Hydrophobic side chains mingled with charged ones make a demanding surface: a binder must cover the first without burying the second unpaired. That is the problem posed by this largely helical site on the biofilm development protein YmgB/AriR, and our binder is a nanobody.

Target sequence: MSQINSVELGGSRFNSTVYISESDVIQDIKIELASSGRLVNNKAIMIKLLERLETEKDVVQSDIFRNALEHVVYRTPDDLI

Starting nanobody: QVQLQESGGGSVQAGGSLRLSCVASGSNISLILADWYRQAPGKQRELVAGISLGGSTQYGDFVKGRFTISRDNAKNTVYLQMDSLKPEDTAVYYCAALIMDEDGNYYYYWGHGTQVTVSS

The predicted pose of the binder on its target:
Amino acid sequence: MSQINSVELGGSRFNSTVYISESDVIQDIKIELASSGRLVNNKAIMIKLLERLETEKDVVQSDIFRNALEHVVYRTPDDLI
Amino acid sequence: QVQLQESGGGSVQAGGSLRLSCVASGSNISLILADWYRQAPGKQRELVAGISLGGSTQYGDFVKGRFTISRDNAKNTVYLQMDSLKPEDTAVYYCAALIMDEDGNYYYYWGHGTQVTVSS
């Protein structure tokens, strides 16, 4: 089993539509969940990332979402899901 | 324990083809998302292709229709068909997957990699 960190891919562009790092997309999803009164946990974040991945056409953004997904799964005990 | 094992790598002449396989071993598991990455020496890892449980696919721009990702859920296997190979495709290819186990817990696993070498 290996771990590979993502790299920063570029500058800021549109708010929640274009991300430069996995931590930015995770933070945006946490804010979205909290603002809607939803529980902020790794399963909810994972589900949001999978939803975004289903329709994302930009490979750079898709890779950022995949890296975010790996971080969310790796860093949290799995009994919260 | 879930393990991902890649196979099918090797050496091929430019213009040739290879088919990579990634088998996820484990009882009662689901591959939620399965991906191929590659990394050449001194370069950053880059996404080659990904496939979701529902069959939705994504490809790196450099693929340009030359590679096809597919999956066989009955065998917990993901494939990468690589056609029209170029020397710049030379890299170690890694399988990575988001897997749900029988208890409903989610894990992200990486394989150990398989070498692909394309000669001019």
């Amino acid at each position: 089993m290996s771990q590979i960190n993502s790299v920063e891919l570029g500058g800021s562009r549109f708010n929640s539509t274009v991300y430069i790092s996995e931590s930015d997309v995770i933070q945006d999803i946490k804010i979205e969940l909290a603002s809607s009164g939803r529980l902020v946990n790794n399963k909810a974040i994972m589900i949001k990332l999978l939803e975004r991945l289903e329709t994302e056409k930009d490979v750079v953004q898709s890779d950022i979402f995949r890296n975010a997904l790996e971080h969310v799964v790796y860093r949290t005990p799995d009994d919260l899901i | 324990q879930v393990q991902l094992q890649e196979s099918g790598g090797g050496s091929v002449q430019a213009g040739g083809s290879l088919r990579l396989s990634c088998v996820a071993s484990g009882s009662n598991i689901s591959l939620i998302l399965a991906d191929w990455y590659r990394q050449a020496p001194g370069k950053q890892r880059e996404l080659v292709a990904g496939i979701s449980l529902g069959g939705s696919t994504q490809y790196g721009d450099f693929v340009k229709g030359r590679f096809t990702i597919s999956r066989d859920n009955a065998k917990n296997t993901v494939y990468l068909q690589m056609d029209s190979l170029k020397p710049e495709d030379t890299a170690v290819y890694y399988c990575a997957a988001l897997i749900m186990d029988e208890d409903g817990n989610y894990y992200y696993y990486w394989g150990h990699g398989t070498q692909v070498t394309v000669s001019s």

Residues are numbered sequentially along each chain, not by an antibody scheme. All structures and binding effects here are computed, not measured.

## Binder position 98

Q: Does arginine in place of Leu98, in CDR3, make the nanobody a weaker binder?

A: Yes, it is predicted to be far weaker. Leucine rests against the target's Met46, Leu50 and Leu69, while the variant has no reliable pose. Burying a charge in that hydrophobic patch is probably costly. Leucine stays.

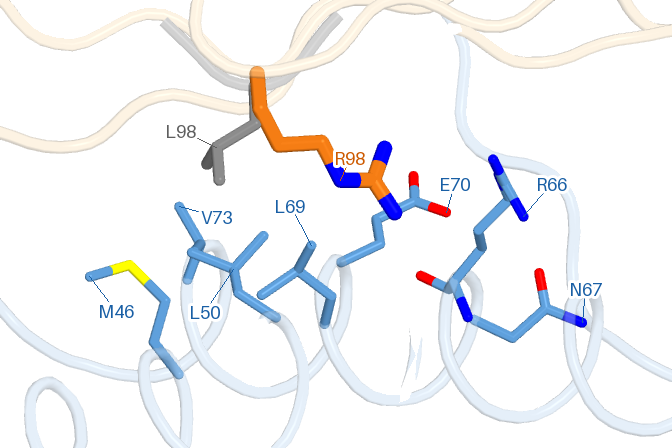
Arginine (orange) in place of Leu98 (gray), overlaid on the earlier pose, with target residues including Met46, Leu50 and Leu69 in blue. In every panel, a dashed line is a polar contact in that particular model; the text counts only contacts that most of the models share.

## Binder positions 32 and 50

Q: Do valine in place of Ile32 (CDR1) and glutamine in place of Gly50 (CDR2) make the association less stable?

A: Yes, much less stable in the model. Ile32 meets the target's Leu50, and Gly50 grazes its Arg66. Valine may fall short, or glutamine may crowd the arginine, but the variant's pose is too uncertain to tell. Neither is kept.

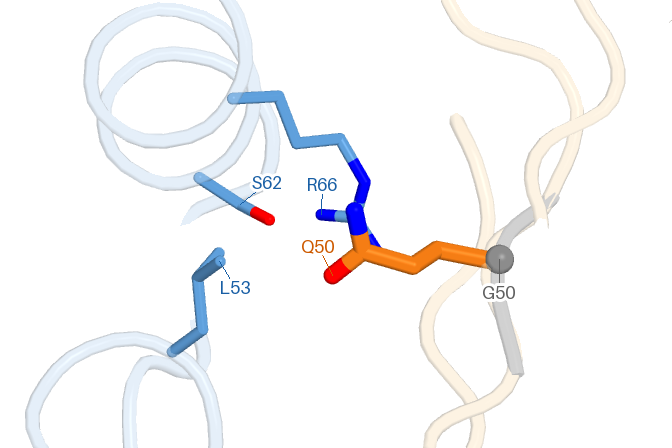
Glutamine in place of Gly50, overlaid on the earlier pose near target Leu53, Ser62 and Arg66.

## Binder positions 35 and 51

Q: Arginine in place of Asp35 (CDR1), with leucine in place of Ile51 (CDR2): gain, loss or wash?

A: A large predicted loss, and both are dropped. Asp35 forms a salt bridge with the target's Arg66, which Ile51 only brushes. No convincing complex emerges. Repulsion between arginines is plausible, though the mutations cannot be separated here.

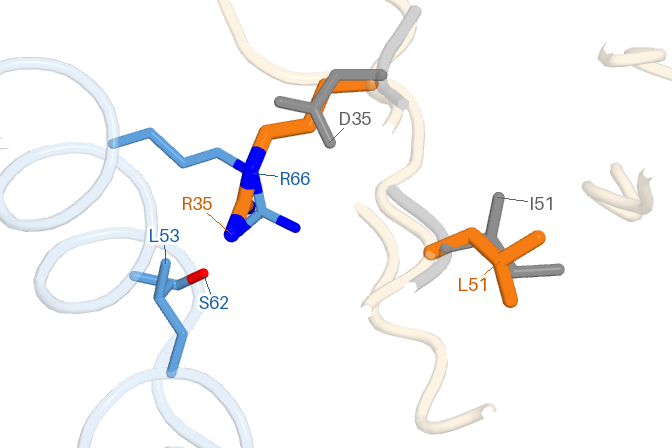
Arginine in place of Asp35 and leucine in place of Ile51, overlaid on the earlier pose near target Leu53, Ser62 and Arg66.

## Binder position 35

Q: Would glycine in place of Asp35, on its own, hurt binding?

A: Yes, it is predicted to hurt badly. Glycine offers the target's Arg66 neither charge nor side-chain packing, and the pose becomes unreliable. That suggests aspartate actively holds the interface, and it stays.

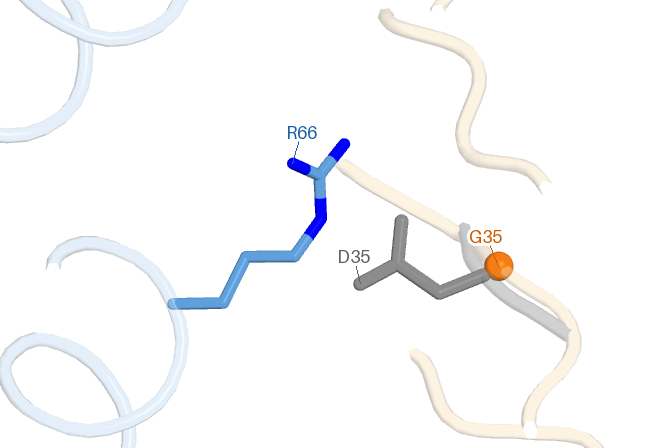
Glycine in place of Asp35, overlaid on the earlier pose beside target Arg66.

## Binder position 104

Q: Does lysine in place of Gly104, in CDR3, give a weaker binder?

A: No, a roughly equivalent one by prediction. Neither residue keeps steady contact with the target, so the charge presumably faces water. Glycine is retained.

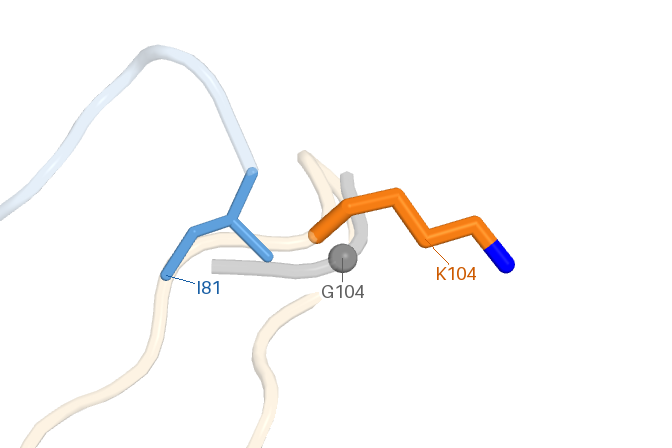
Lysine in place of Gly104, with target Ile81.

## Binder position 35

Q: Does glutamate in place of Asp35 destabilize the association?

A: Yes, computed stability falls sharply. Glutamate keeps the negative charge that pairs with the target's Arg66, yet yields no dependable pose. It is one methylene longer, so the salt bridge apparently needs aspartate's reach as well as its charge. Aspartate remains.

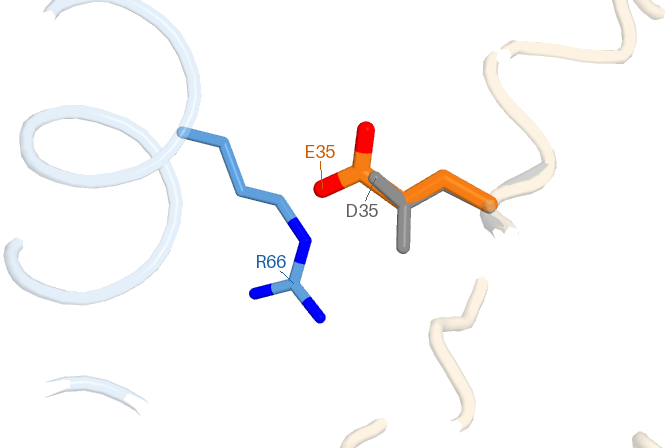
Glutamate in place of Asp35, overlaid on the earlier pose beside target Arg66.

## Binder position 107

Q: A quick check on lysine in place of Tyr107, in CDR3: gain, loss or wash?

A: A predicted wash, so tyrosine stays. It only skims the target's Val73 and Asp78, and lysine skims just Val73. Such glancing contact seems to contribute little.

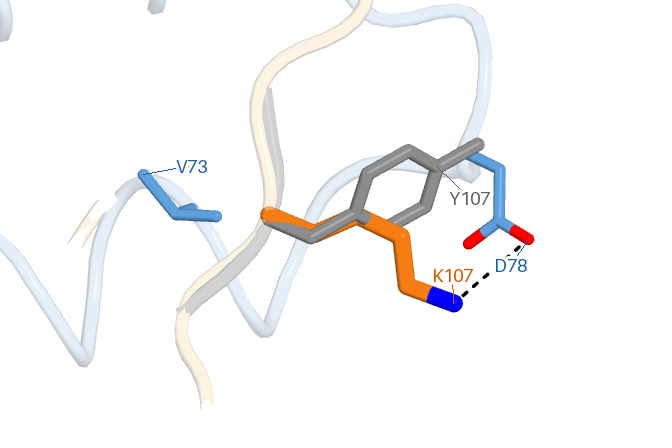
Lysine in place of Tyr107, near target Val73 and Asp78.

## Binder positions 35 and 104

Q: Would phenylalanine in place of Asp35, with asparagine in place of Gly104, hurt binding?

A: Yes, the model expects severe harm, and both are discarded. No credible pose remains. Gly104 has no lasting target contact and tolerates lysine, so suspicion falls on the bulky, uncharged ring, which cannot form a salt bridge with the target's Arg66.

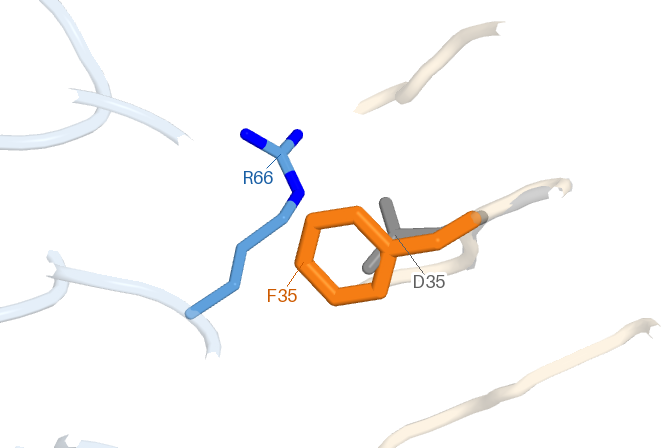
Phenylalanine in place of Asp35, overlaid on the earlier pose beside target Arg66.

## Binder position 56

Q: Is the nanobody a weaker binder with asparagine in place of Ser56, in CDR2?

A: No, it is predicted to be stronger, and becomes the best design so far. Serine simply leans on the target's Glu54. Asparagine also hydrogen-bonds to the target backbone at Leu53, Glu54 and Glu56, probably because its amide reaches farther.

Nearby, the backbone of binder Leu53 and Gly54 now bonds to target Glu54. Binder Leu33 settles against target Leu53, while binder Gln58 loses its bond to that residue's backbone.

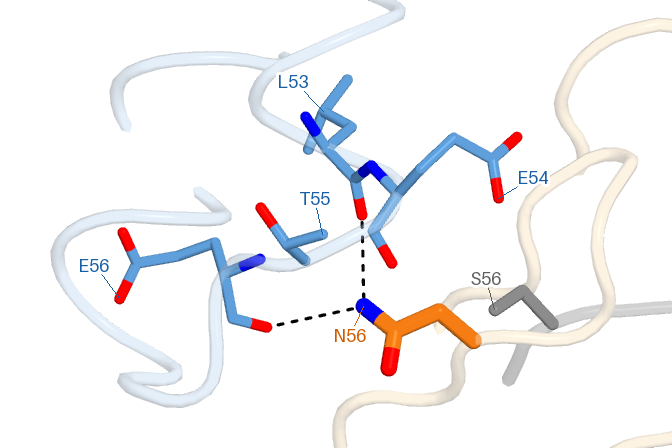
Asparagine in place of Ser56, with target Leu53, Glu54, Thr55 and Glu56.

## Binder position 105

Q: Does arginine in place of Asn105, in CDR3, make the complex less stable?

A: No, predicted stability is about the same. Neither side chain engages the target consistently, leaving the new charge no evident partner. Asparagine stays.

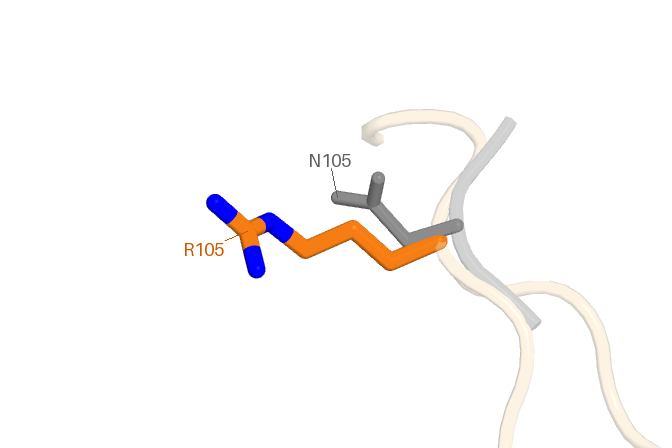
Arginine in place of Asn105, with no target residue near enough to draw.

## Binder position 52

Q: Threonine in place of Ser52, in CDR2: gain, loss or wash?

A: A predicted gain, which is carried forward. Threonine preserves serine's hydrogen bond and packing with the target's Glu54, and adds contact with its Leu53, likely through the extra methyl group. Binder Leu33 now also touches target Arg66, and binder Gln58 recovers its bond to the backbone of target Leu53.

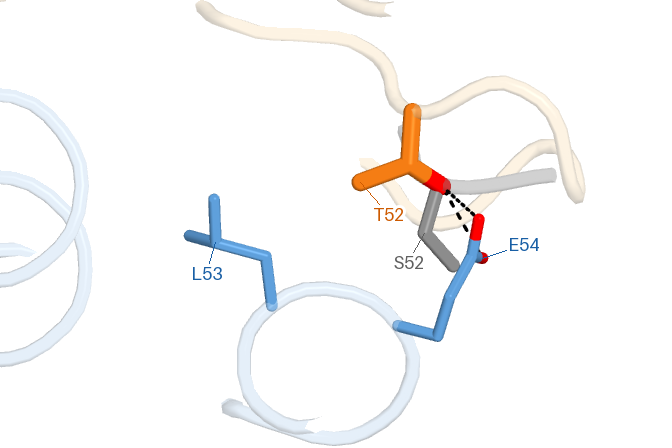
Threonine in place of Ser52, beside target Leu53 and Glu54.

## Binder positions 56 and 109

Q: Would aspartate in place of Asn56, with phenylalanine in place of Tyr109 (CDR3), hurt binding?

A: Yes, heavily, according to the model, so neither is adopted. Aspartate gives up asparagine's bonds to the target backbone and puts a negative charge beside target Glu54. Phenylalanine loses tyrosine's contact with target Asp79, and binder Gln58 slips off target Ser62. Repulsion is a likely cause, though either mutation may contribute.

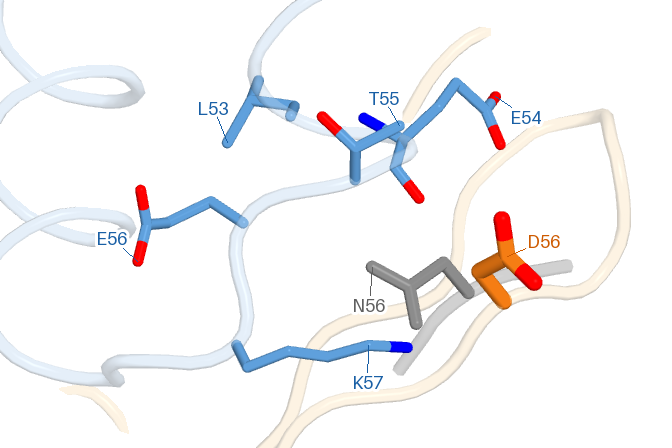
Aspartate in place of Asn56, with target residues Leu53 through Lys57.

## Binder position 52

Q: Does arginine in place of Thr52 make for a weaker binder?

A: Yes, a far weaker one by prediction. Threonine's snug fit against the target's Leu53 and Glu54 gives way to an uncertain pose. Although arginine complements glutamate in charge, it is probably too long for a spot that suits serine and threonine. Threonine stays.

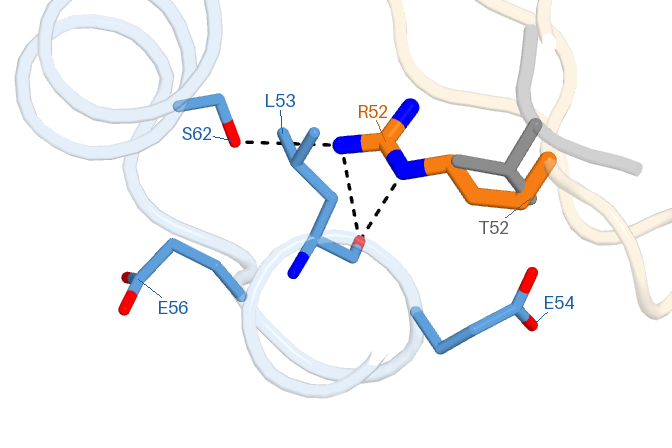
Arginine in place of Thr52, overlaid on the earlier pose near target Leu53, Glu54, Glu56 and Ser62.

## Binder position 106

Q: Does phenylalanine in place of Tyr106, in CDR3, destabilize the association?

A: Yes, it is computed to be less stable, so tyrosine stays. Tyrosine lies against the target's Met46, and phenylalanine reaches its Lys43 and Leu50 as well. Target Val73 gains contact with binder Tyr108 but loses binder Leu98. These contacts do not clearly explain the decline.

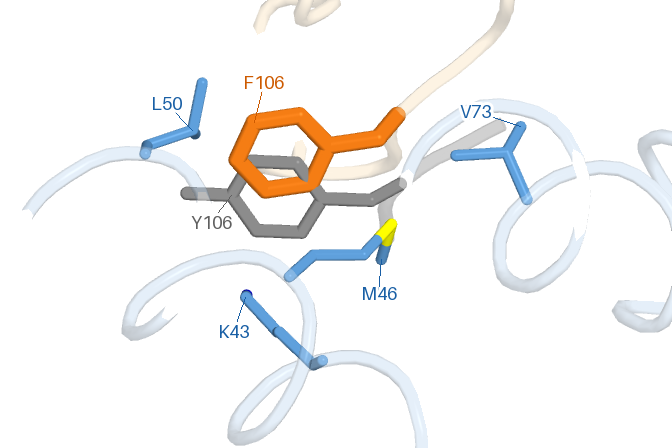
Phenylalanine in place of Tyr106, among target Lys43, Met46, Leu50 and Val73.

## Binder positions 59 and 98

Q: Arginine in place of Tyr59 (CDR2), plus tyrosine in place of Leu98: gain, loss or wash?

A: A large loss in predicted binding, and both are set aside. Position 59 hardly meets the target's Val59 either way. Tyrosine at 98 keeps leucine's contacts with target Leu69 and Val73 but loses Leu50.

Binder Leu33 shifts from target Leu53 to Leu50, and other contacts appear, but the framework's Trp110 loses its hydrogen bond to target Glu70 and Leu47 leaves target Asp63. The larger ring may be displacing the binder, though its effect is not isolated.

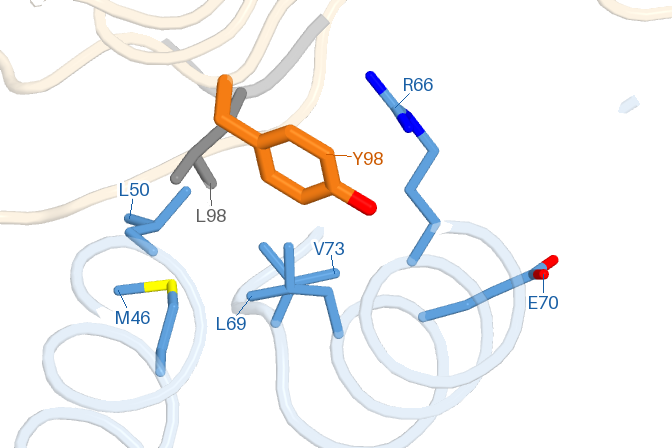
Tyrosine in place of Leu98, with target residues including Leu50, Leu69 and Val73.

## Binder positions 56 and 58

Q: Would threonine in place of Asn56, with histidine in place of Gln58, both in CDR2, hurt binding?

A: No, they are expected to help, and both join the best design so far. Threonine trades asparagine's backbone bonds at target Leu53 and Glu56 for bonding to both the backbone and side chain of target Glu54. Histidine keeps glutamine's links to target Ser62, Arg66 and the Glu56 backbone, but packs against target Leu53 instead of bonding to it. Binder Leu98 loses target Leu69.

A hydroxyl suits a carboxylate and a ring can cover a leucine, but the credit belongs to the pair.

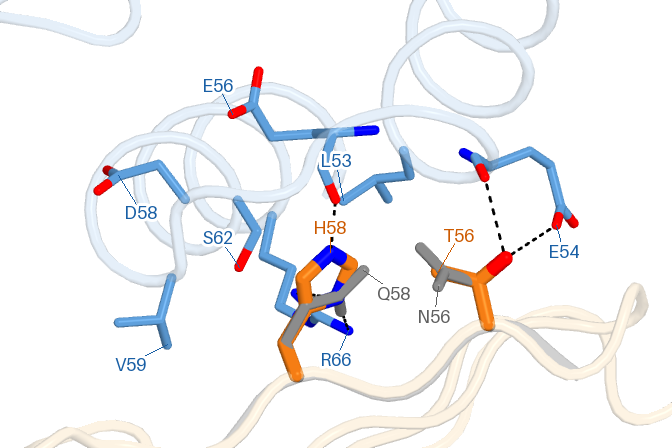
Threonine in place of Asn56 and histidine in place of Gln58, with target residues including Leu53, Glu54, Glu56, Ser62 and Arg66.

## Binder position 54

Q: Does lysine in place of Gly54, in CDR2, leave a weaker binder?

A: No, just an equivalent one in the model, so glycine stays. Its backbone hydrogen bond to the target's Glu54 is replaced by lysine's packing, with no salt bridge, and binder Thr56 loses its bond to the target backbone there. The changes may simply cancel.

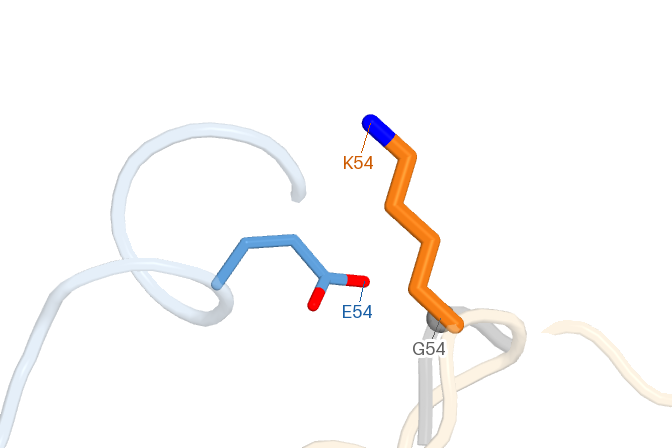
Lysine in place of Gly54, beside target Glu54.

## What the target asks of a binder

The best design overall carries threonine in place of Ser52, threonine in place of Ser56 and histidine in place of Gln58. It has a confidently modelled interface and is predicted to bind far better than the starting nanobody.

Final nanobody: QVQLQESGGGSVQAGGSLRLSCVASGSNISLILADWYRQAPGKQRELVAGITLGGTTHYGDFVKGRFTISRDNAKNTVYLQMDSLKPEDTAVYYCAALIMDEDGNYYYYWGHGTQVTVSS

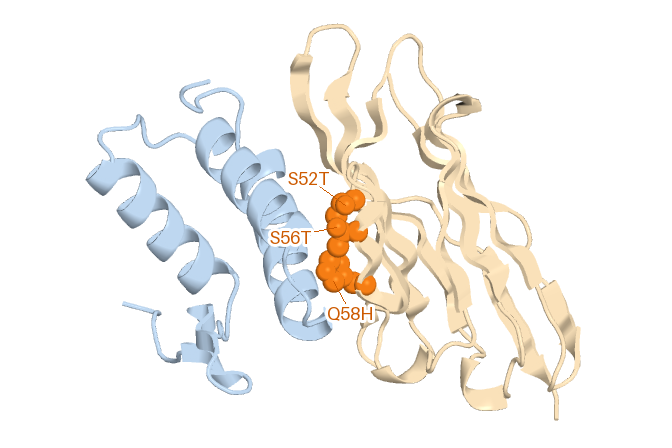
The final complex, with the target pale blue, the binder pale orange and the mutated side chains as orange spheres.

The predictions favor aspartate at binder position 35, facing target Arg66, and leucine at 98, against target Met46, Leu50 and Val73, with tyrosine at 106. Around target Leu53 and Glu54, they favor compact, neutral hydrogen-bond donors: threonine at 52, and threonine at 56 together with histidine at 58.

Binder Ile32, Leu33 and Tyr108 supply further packing. The framework's Tyr37 and Leu47 meet target Asp63, and Trp110 meets target Glu70, though none of these six is tested alone.

Positive charge at binder positions 54, 104, 105 or 107 brings no predicted benefit. The predictions argue against even glutamate at 35, against arginine at 52 or 98, and against phenylalanine at 106. Less certainly, they discourage an aromatic ring at 98 and a negative charge at 56.